Biochemist: The target is a bacterial nitric oxide synthase, or possibly one domain of it: MATMNIRVIYHSSTGNTEKLARAIADTLNVEAEQLGEDPISFSEPVDLLFIGDGIYFGKANERTRSFIDRLDPKMIKNAAIFATYGGLAKIGTDIKELLQNKEIRVVEEPFTCKGQSWVFINRNQPNETDLSKVRKYAKNAAAKVDR

The starting design is a 94-residue minibinder: ELPFERALRPVGPLSDEERELADILADMTRRLEADPNAPIDPALINTTKDRLFDAQDRNIDSPRSQKAIEILLNTLQDIVEFIQIQAALARAAQ

Backbone model:
């Protein structure tokens, strides 16, 4: 399909999730659109929405949750999730449940990686390895939607 | 100066509430630096988390507040994980 409509929409306060969003958008040759900074509108149905946020204690920012609540499944056919999280252990995200409650198909398990650490461990993430992985994730998600 | 306090400097002036929450996190961090097994009250951790999320929601339209609060949430998450790691190391040493 030469004309699949892909959107990459994210929230990022400290820039961690923005790094992932830009890597996805660059890979798929689309713009990364930030909630609260860019105007967001849907003039045509979206075949695949990449949606992402920073996750703390399993919870997305209210801006992201409110945006998902306003989504129309007639306009958003499929979604893929990307997130950065604080801490060392991978944790789940409420984004998947929110999308499924709107009856939007989540085409892959969420891509997650660690963000920058500010306390005891001076962690510089997402790093180039994380960005390489999210680019592959983006291609795989798009392939699952494309026939 | 703690690393998260340095990260807060370019964000701009903190609100009174943000300053109070930052001071709570700084105290936790300094106690854990002095003693990695320092007892940090779980109730204080949970209350601080709830206050940070409440402040985040109340200040949704302030980019400065969102950035400051996200740094503080990340800091608390790192503190919680540090405590969990120390507990696991203590168990493994038995």
């Amino acid at each position: 399909m030469a004309t699949m409509n892909i959107r990459v929409i994210y929230h990022s306060s400290t820039g961690n999730t923005e790094k992932l969003a830009r890597a996805i958008a660059d890979t798929l040759n689309v713009e990364a659109e930030q909630l609260g900074e860019d105007p967001i509108s849907f003039s045509e149905p979206v075949d695949l929405l990449f949606i992402g946020d920073g996750i703390y204690f399993g919870k997305a920012n209210e801006r992201t949750r409110s945006f998902i609540d306003r989504l129309d499944p007639k306009m958003i056919k499929n979604a893929a999730i990307f997130a950065t999280y604080g801490g060392l252990a991978k944790i789940g995200t409420d984004i998947k449940e929110l999308l499924q409650n709107k009856e939007i198909r989540v085409v892959e398990e969420p891509f997650t990686c660690k963000g920058q650490s500010w306390v005891f461990i001076n962690r510089n993430q997402p790093n180039e390895t994380d960005l390489s992985k999210v680019r592959k994730y983006a291609k795989n998600a798009a392939a699952k939607v494309d026939r | 100066e703690l690393p998260f306090e340095r990260a807060l400097r370019p964000v701009g002036p903190l609100s009174d509430e943000e300053r109070e929450l930052a001071d709570i996190l700084a105290d936790m961090t300094r106690r854990l630096e002095a003693d990695p097994n320092a007892p940090i009250d779980p109730a204080l951790i949970n209350t601080t988390k709830d206050r940070l999320f409440d402040a985040q929601d109340r200040n949704i339209d302030s980019p400065r507040s969102q950035k400051a609060i996200e740094i503080l949430l990340n800091t608390l998450q790192d503190i919680v994980e540090f405590i969990q790691i120390q507990a696991a190391l203590a168990r493994a040493a038995q």

Where do they meet?

Structural biologist: Mostly on the target's loops, around S13 and T14, Y56 to N61, G86 to L88, and Q116 to F120. The binder's helix 4 runs across these loops. Its helix 1 touches target W118, helix 2 touches F120, and helix 3 and the following loop meet the target's stretch from Y56 to R63. All the structures and binding outcomes here are computational estimates, and none has been measured.

Biochemist: Each round mutates the baseline, meaning the best binder so far. What does D78W do, in helix 4?

Structural biologist: Predicted binding is essentially unchanged, so the baseline stays. The aspartate hydrogen-bonds to target S117 and the backbone of G87. Tryptophan keeps a bond to S117, bonds to the G86 backbone instead, and spreads onto L88 and F120. Meanwhile, binder L32 and F82 lose touch with target F120, which may cancel the gain.

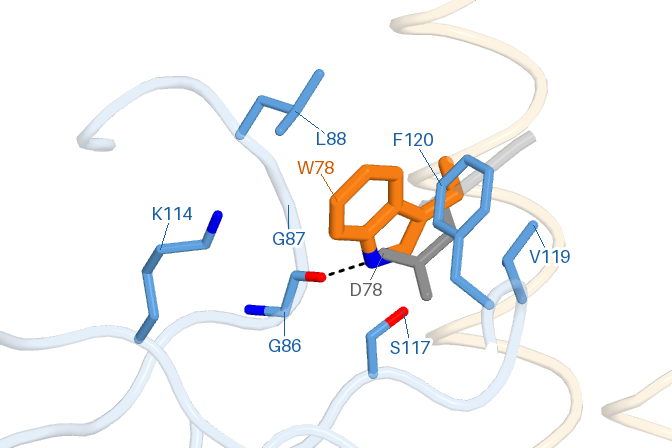
D78W beside target G86, G87, S117 and F120, with the old side chain gray, the new one orange and target residues blue. In every panel, a dashed line is a polar contact in that particular model; only those that persist from model to model count as bonds in the text.

Biochemist: And N74S, a turn earlier?

Structural biologist: It ranks about level and is not kept. Serine still rests on target Y56 but gives up the asparagine's contact with W118 and its hydrogen bond to the Q116 backbone. Those interactions appear dispensable.

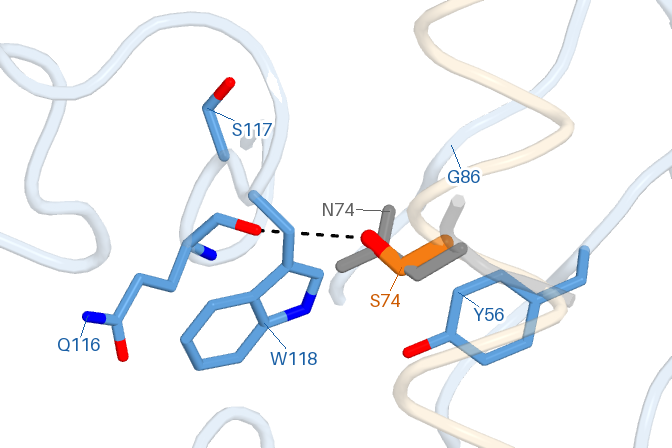
N74S with target Y56, Q116 and W118.

Biochemist: What about Q77E, also in helix 4?

Structural biologist: Predicted binding is improved, and this becomes the baseline. Glutamine hydrogen-bonds to the backbone of target F57. Glutamate keeps that bond and adds bonds to the backbone of G86, G87 and L88. Backbone NH groups in a glycine-rich loop can cradle a negative charge, which probably explains why a carboxylate does better than an amide of similar size.

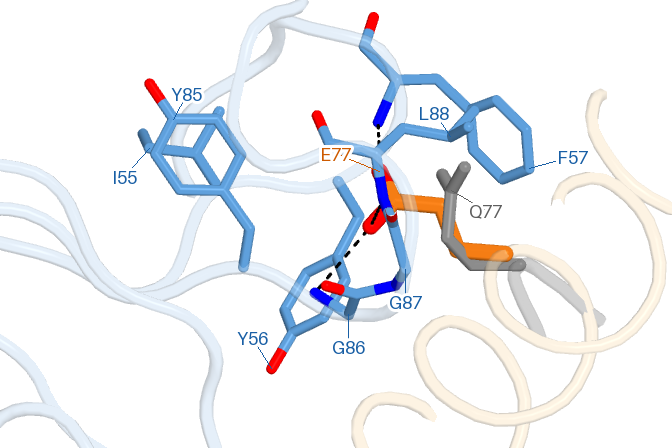
Q77E among target F57, G86, G87 and L88.

Biochemist: How does E77L fare at the same position?

Structural biologist: It scores far below the baseline and is dropped. The binder can no longer be placed reliably on the target, so there are no new contacts to read. Leucine's side chain cannot make the glutamate's hydrogen bonds, and would presumably leave the target's backbone groups without a partner.

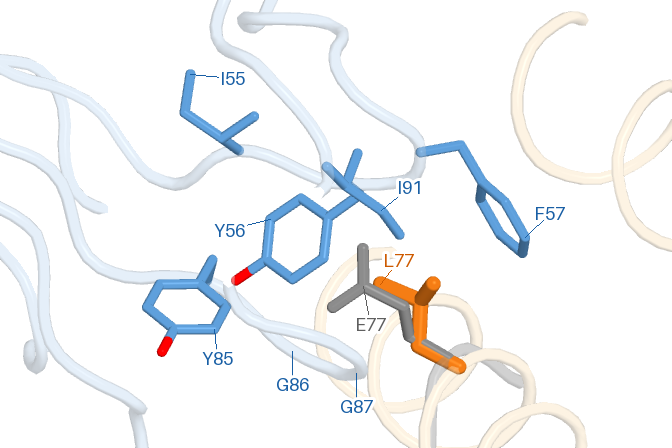
E77L near target Y56, F57, G86 and G87.

Biochemist: And E77H?

Structural biologist: That is computed to be strongly unfavorable too, again without a dependable model of the complex. Histidine can hydrogen-bond, but its ring is rigid and usually neutral. Polarity alone seems insufficient for this target loop, and the binder keeps E77.

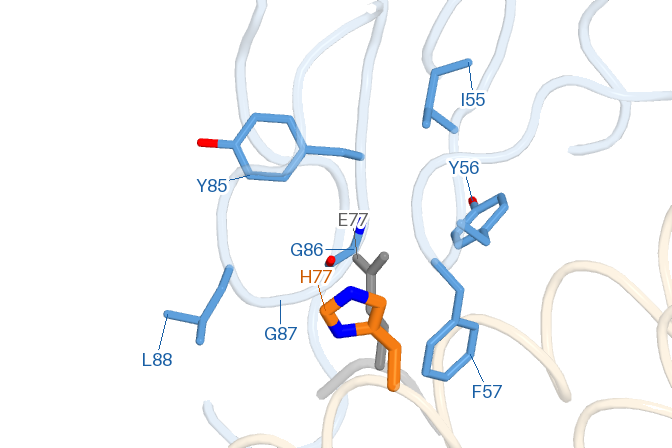
E77H beside target F57, G86, G87 and L88.

Biochemist: What happens with E70L, earlier in helix 4?

Structural biologist: Predicted binding is sharply reduced, so the glutamate stays. It hydrogen-bonds to target S13 and T14, including the T14 backbone, and lies against Y56. With leucine, no convincing bound arrangement emerges. I infer that this hydroxyl-rich loop needs a polar partner.

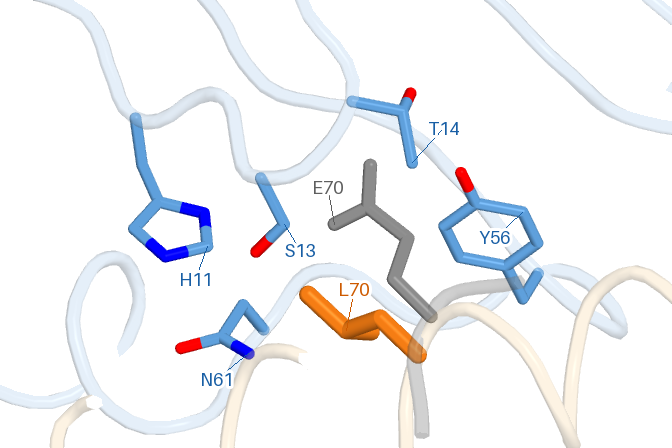
E70L with target S13, T14 and Y56.

Biochemist: And its neighbor, with I71T?

Structural biologist: The ranking hardly moves, and the baseline stands. Threonine touches target W118 just as isoleucine does. Some nearby contacts lapse, including binder T75 against target V119, but the smaller, more polar side chain seems tolerated.

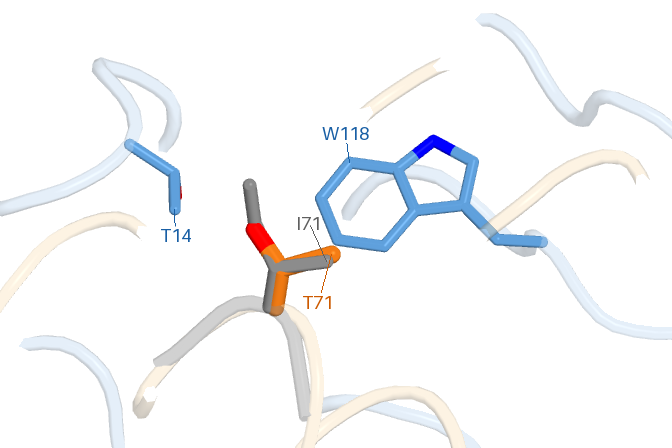
I71T near target T14 and W118.

Biochemist: What does F53E+L73M+N74F+L76W do, across helices 3 and 4?

Structural biologist: It ranks far lower and is discarded, with no trustworthy placement of the binder. In the baseline, binder F53, L73 and L76 surround target F57, while binder F53, L73 and N74 touch target Y56. Adding a charge and bulky rings could disrupt this aromatic packing, but no single mutation can be blamed.

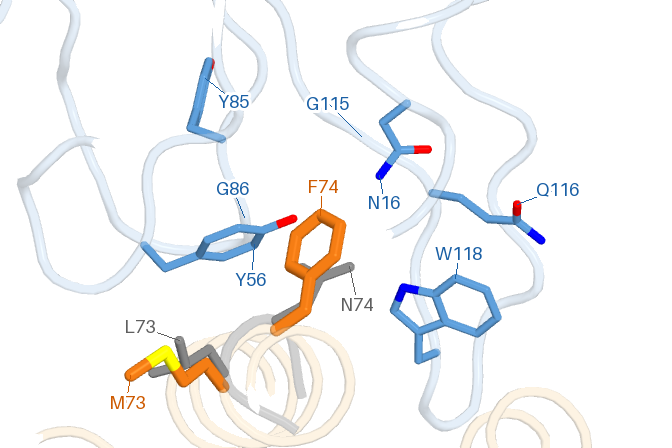
N74F and L73M with target Y56, G86, Q116 and W118.

Biochemist: Back at position 78, how about D78N?

Structural biologist: Predicted binding stays about the same, so the aspartate remains. In this baseline it forms a salt bridge with target R123, besides its bonds to S117 and the G87 backbone. Asparagine retains only the contact with V119. Unlike the carboxylate at binder position 77, this one seems to add little overall, perhaps because its bonds only just repay the cost of shedding water.

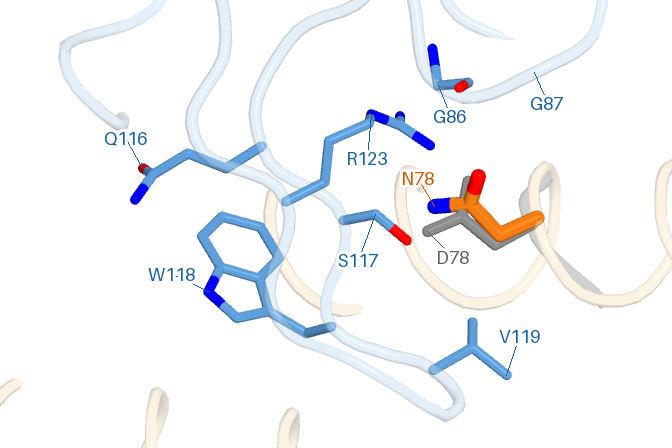
D78N beside target G87, S117, V119 and R123.

Biochemist: What about I60V, in the loop after helix 3?

Structural biologist: It is predicted to diminish binding and is not carried forward. Isoleucine leans on target E62 and R63. Valine preserves the backbone hydrogen bond to R63 but loses that packing, and the salt bridge from binder D57 to target R65 also goes. The shorter side chain probably cannot reach the target's helix.

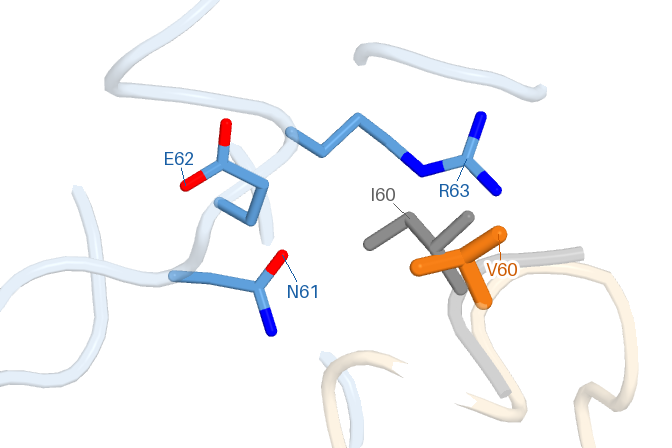
I60V with target N61, E62 and R63.

Biochemist: And Q56R, in helix 3?

Structural biologist: This scores above the baseline and replaces it. Glutamine only grazes target N61, whereas arginine lies against it and hydrogen-bonds to the backbone of A60. Its length and hydrogen-bond donors probably suit that carbonyl. Other contacts shift too: binder E70 gains a bond to target N61 and loses its bond to the T14 backbone, while binder F53 leaves target Y56.

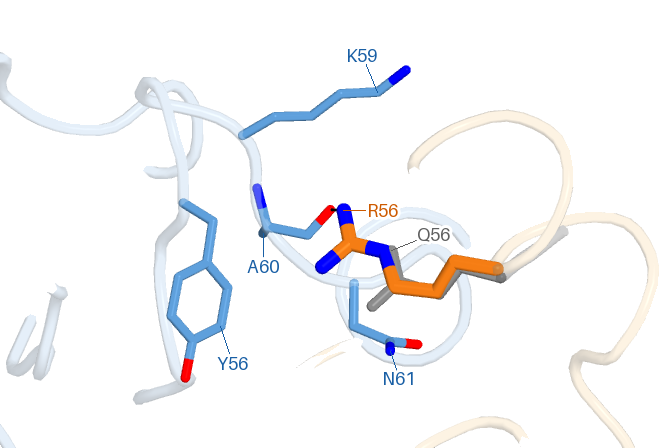
Q56R near target K59, A60 and N61.

Biochemist: Over in helix 1, what does P3I do?

Structural biologist: It is computed to be roughly neutral, and proline stays. Both residues sit against target W118, so either nonpolar side chain seems adequate beside that ring.

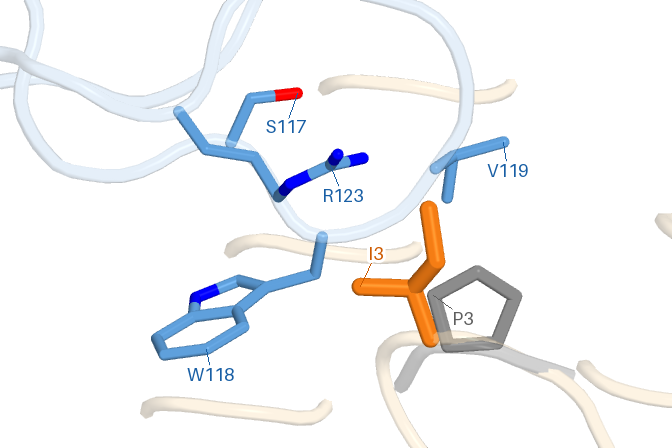
P3I beside target S117, W118 and V119.

Biochemist: And Q66N, early in helix 4?

Structural biologist: It scores about even with the baseline and is left out. The shorter amide still hydrogen-bonds to target N61. A new contact between binder K67 and target S13 brings no evident benefit.

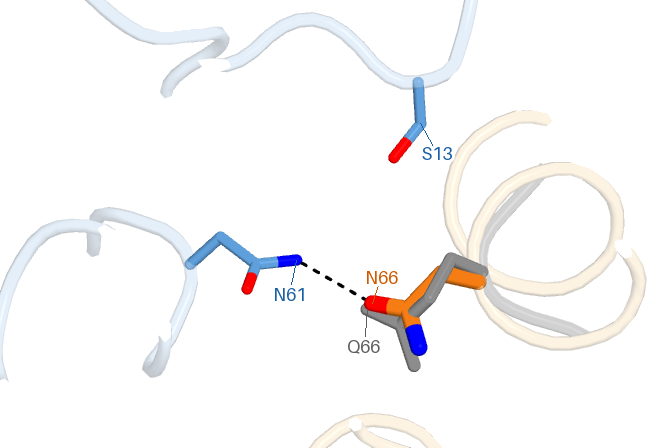
Q66N with target S13 and N61.

Biochemist: How does L25A+E33R+N74S+D78Q fare, in helices 2 and 4?

Structural biologist: The combination is predicted to boost binding, and all four mutations enter the baseline. Binder R33 keeps the glutamate's contact with target F120 and adds a hydrogen bond to the V119 backbone. Binder Q78 still bonds to target S117 and now touches G86, but loses the R123 salt bridge and the G87 bond. Binder I79 also comes against target F120.

Of its target contacts, position 74 retains only Y56, and position 25 has no consistent contact before or after. N74S was neutral alone on the starting design. The arginine's backbone bond is a plausible contributor, but this round cannot apportion the credit.

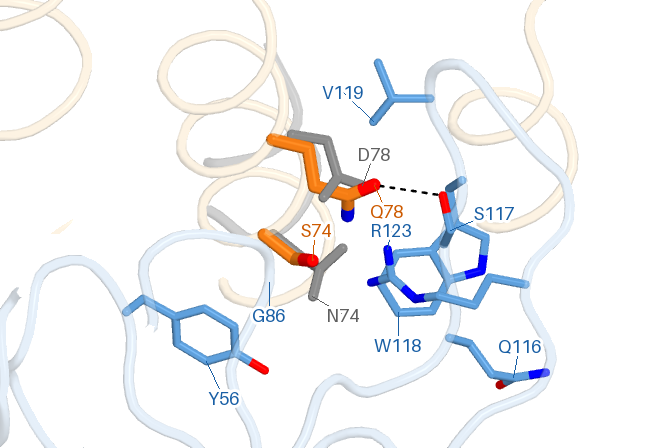
D78Q and N74S among target Y56, G86, S117 and V119.

Biochemist: What about F4W+F53R+R56K+I71V, in helices 1, 3 and 4?

Structural biologist: Predicted binding is greatly reduced, the complex is too uncertain to interpret, and the set is rejected. In the baseline, binder F4 and I71 touch target W118, binder F53 lies on target F57 and K59, and binder R56 bonds to target A60. An arginine near target K59 might be repelled, and the other changes might spoil the fit, but their effects cannot be separated.

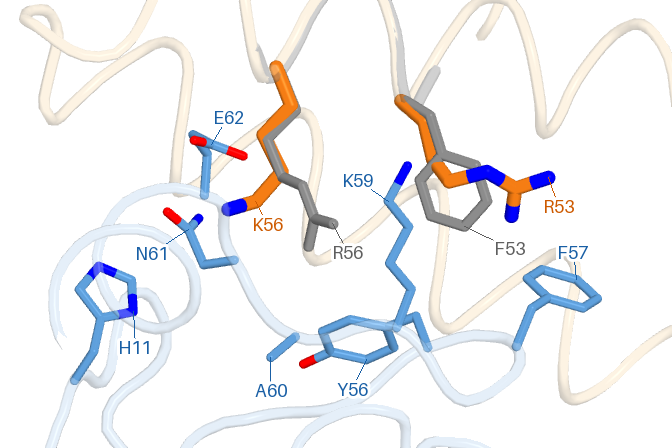
R56K and F53R laid onto the earlier design's pose, with target F57, K59, A60 and N61.

Biochemist: What does Q78H do?

Structural biologist: It ranks lower, so glutamine stays. Histidine still touches target G86, S117 and V119, but trades the S117 hydrogen bond for one to the G86 backbone, and binder I79 loses target F120. These contacts don't fully explain the drop: on earlier baselines, asparagine lost the S117 bond and tryptophan added more bulk, both without a clear penalty.

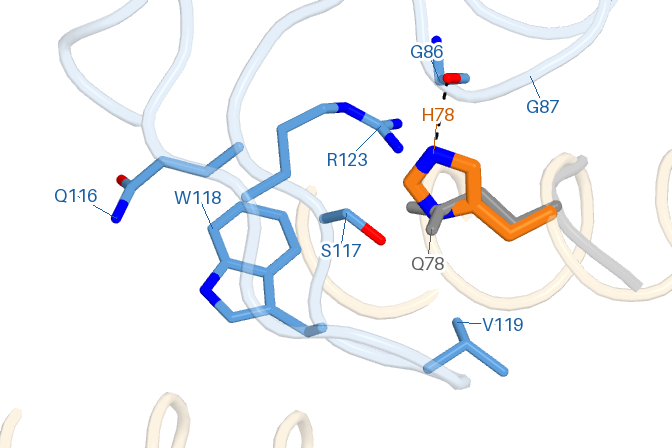
Q78H beside target G86, S117 and V119.

Biochemist: And A7S+R56P+E77Q+I79N, in helices 1, 3 and 4?

Structural biologist: That set is computed to be highly unfavorable and is not kept. No reliable bound structure results. E77Q undoes an earlier gain, though the starting design docked with glutamine there, so it is unlikely to be the whole cause. Proline cannot make the arginine's bond to target A60 and may distort helix 3. A7S and I79N put polar groups where nonpolar ones met target W118 and F120. Any of these could contribute.

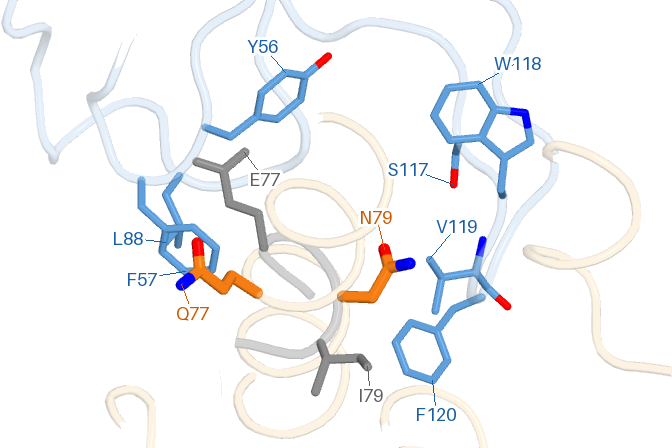
E77Q and I79N laid onto the earlier design's pose, with target F57, L88 and F120.

Biochemist: Which design comes out best overall?

Structural biologist: The one carrying L25A+E33R+Q56R+N74S+Q77E+D78Q. It ranks far higher than the start, and its interface is predicted with confidence. Its sequence is: ELPFERALRPVGPLSDEERELADIAADMTRRLRADPNAPIDPALINTTKDRLFDARDRNIDSPRSQKAIEILLSTLEQIVEFIQIQAALARAAQ

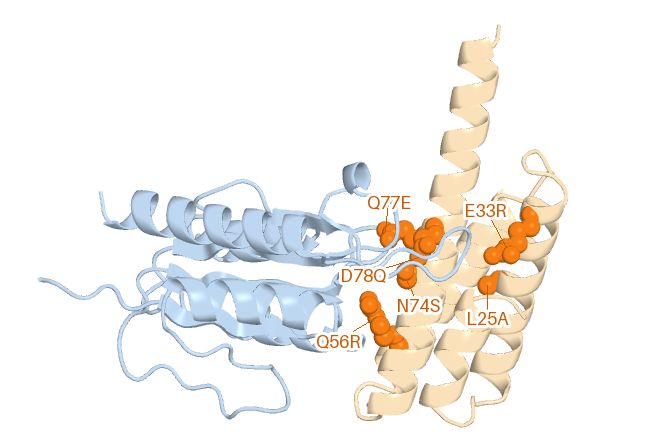
The final complex, with the target pale blue, the binder pale orange and side chains that differ from the start as orange spheres.

Biochemist: So what does this target want from a binder?

Structural biologist: The predictions favor a helix that presents glutamates to the target's loops. Binder E77 bonds to the backbone of target F57, G86 and G87, and outranks glutamine, leucine and histidine. Binder E70 meets target S13 and N61, and leucine there scores far lower.

Around these, the favored design covers the target's aromatic rings with nonpolar side chains: binder F53, L73, L76 and V80 on target F57, binder P3, F4, A7 and I71 on target W118, and binder L32, I79 and F82 on target F120. Support for that pattern comes mostly from contacts and combined mutations, so it is less certain.

The predictions also favor reach, with arginine at binder position 56 for the target's A60 backbone and isoleucine at 60 against target R63. Binder R33 and Q78 are favored as part of a group. Positions 3, 66, 71 and 74 tolerate the single substitutions tried, and 78 accepts several, though histidine ranks below glutamine.

The changes to avoid, by these predictions, are replacing the glutamate at 70 or 77, shortening residue 60, and, more tentatively, crowding charge or bulk around target Y56 and F57 or putting proline into helix 3.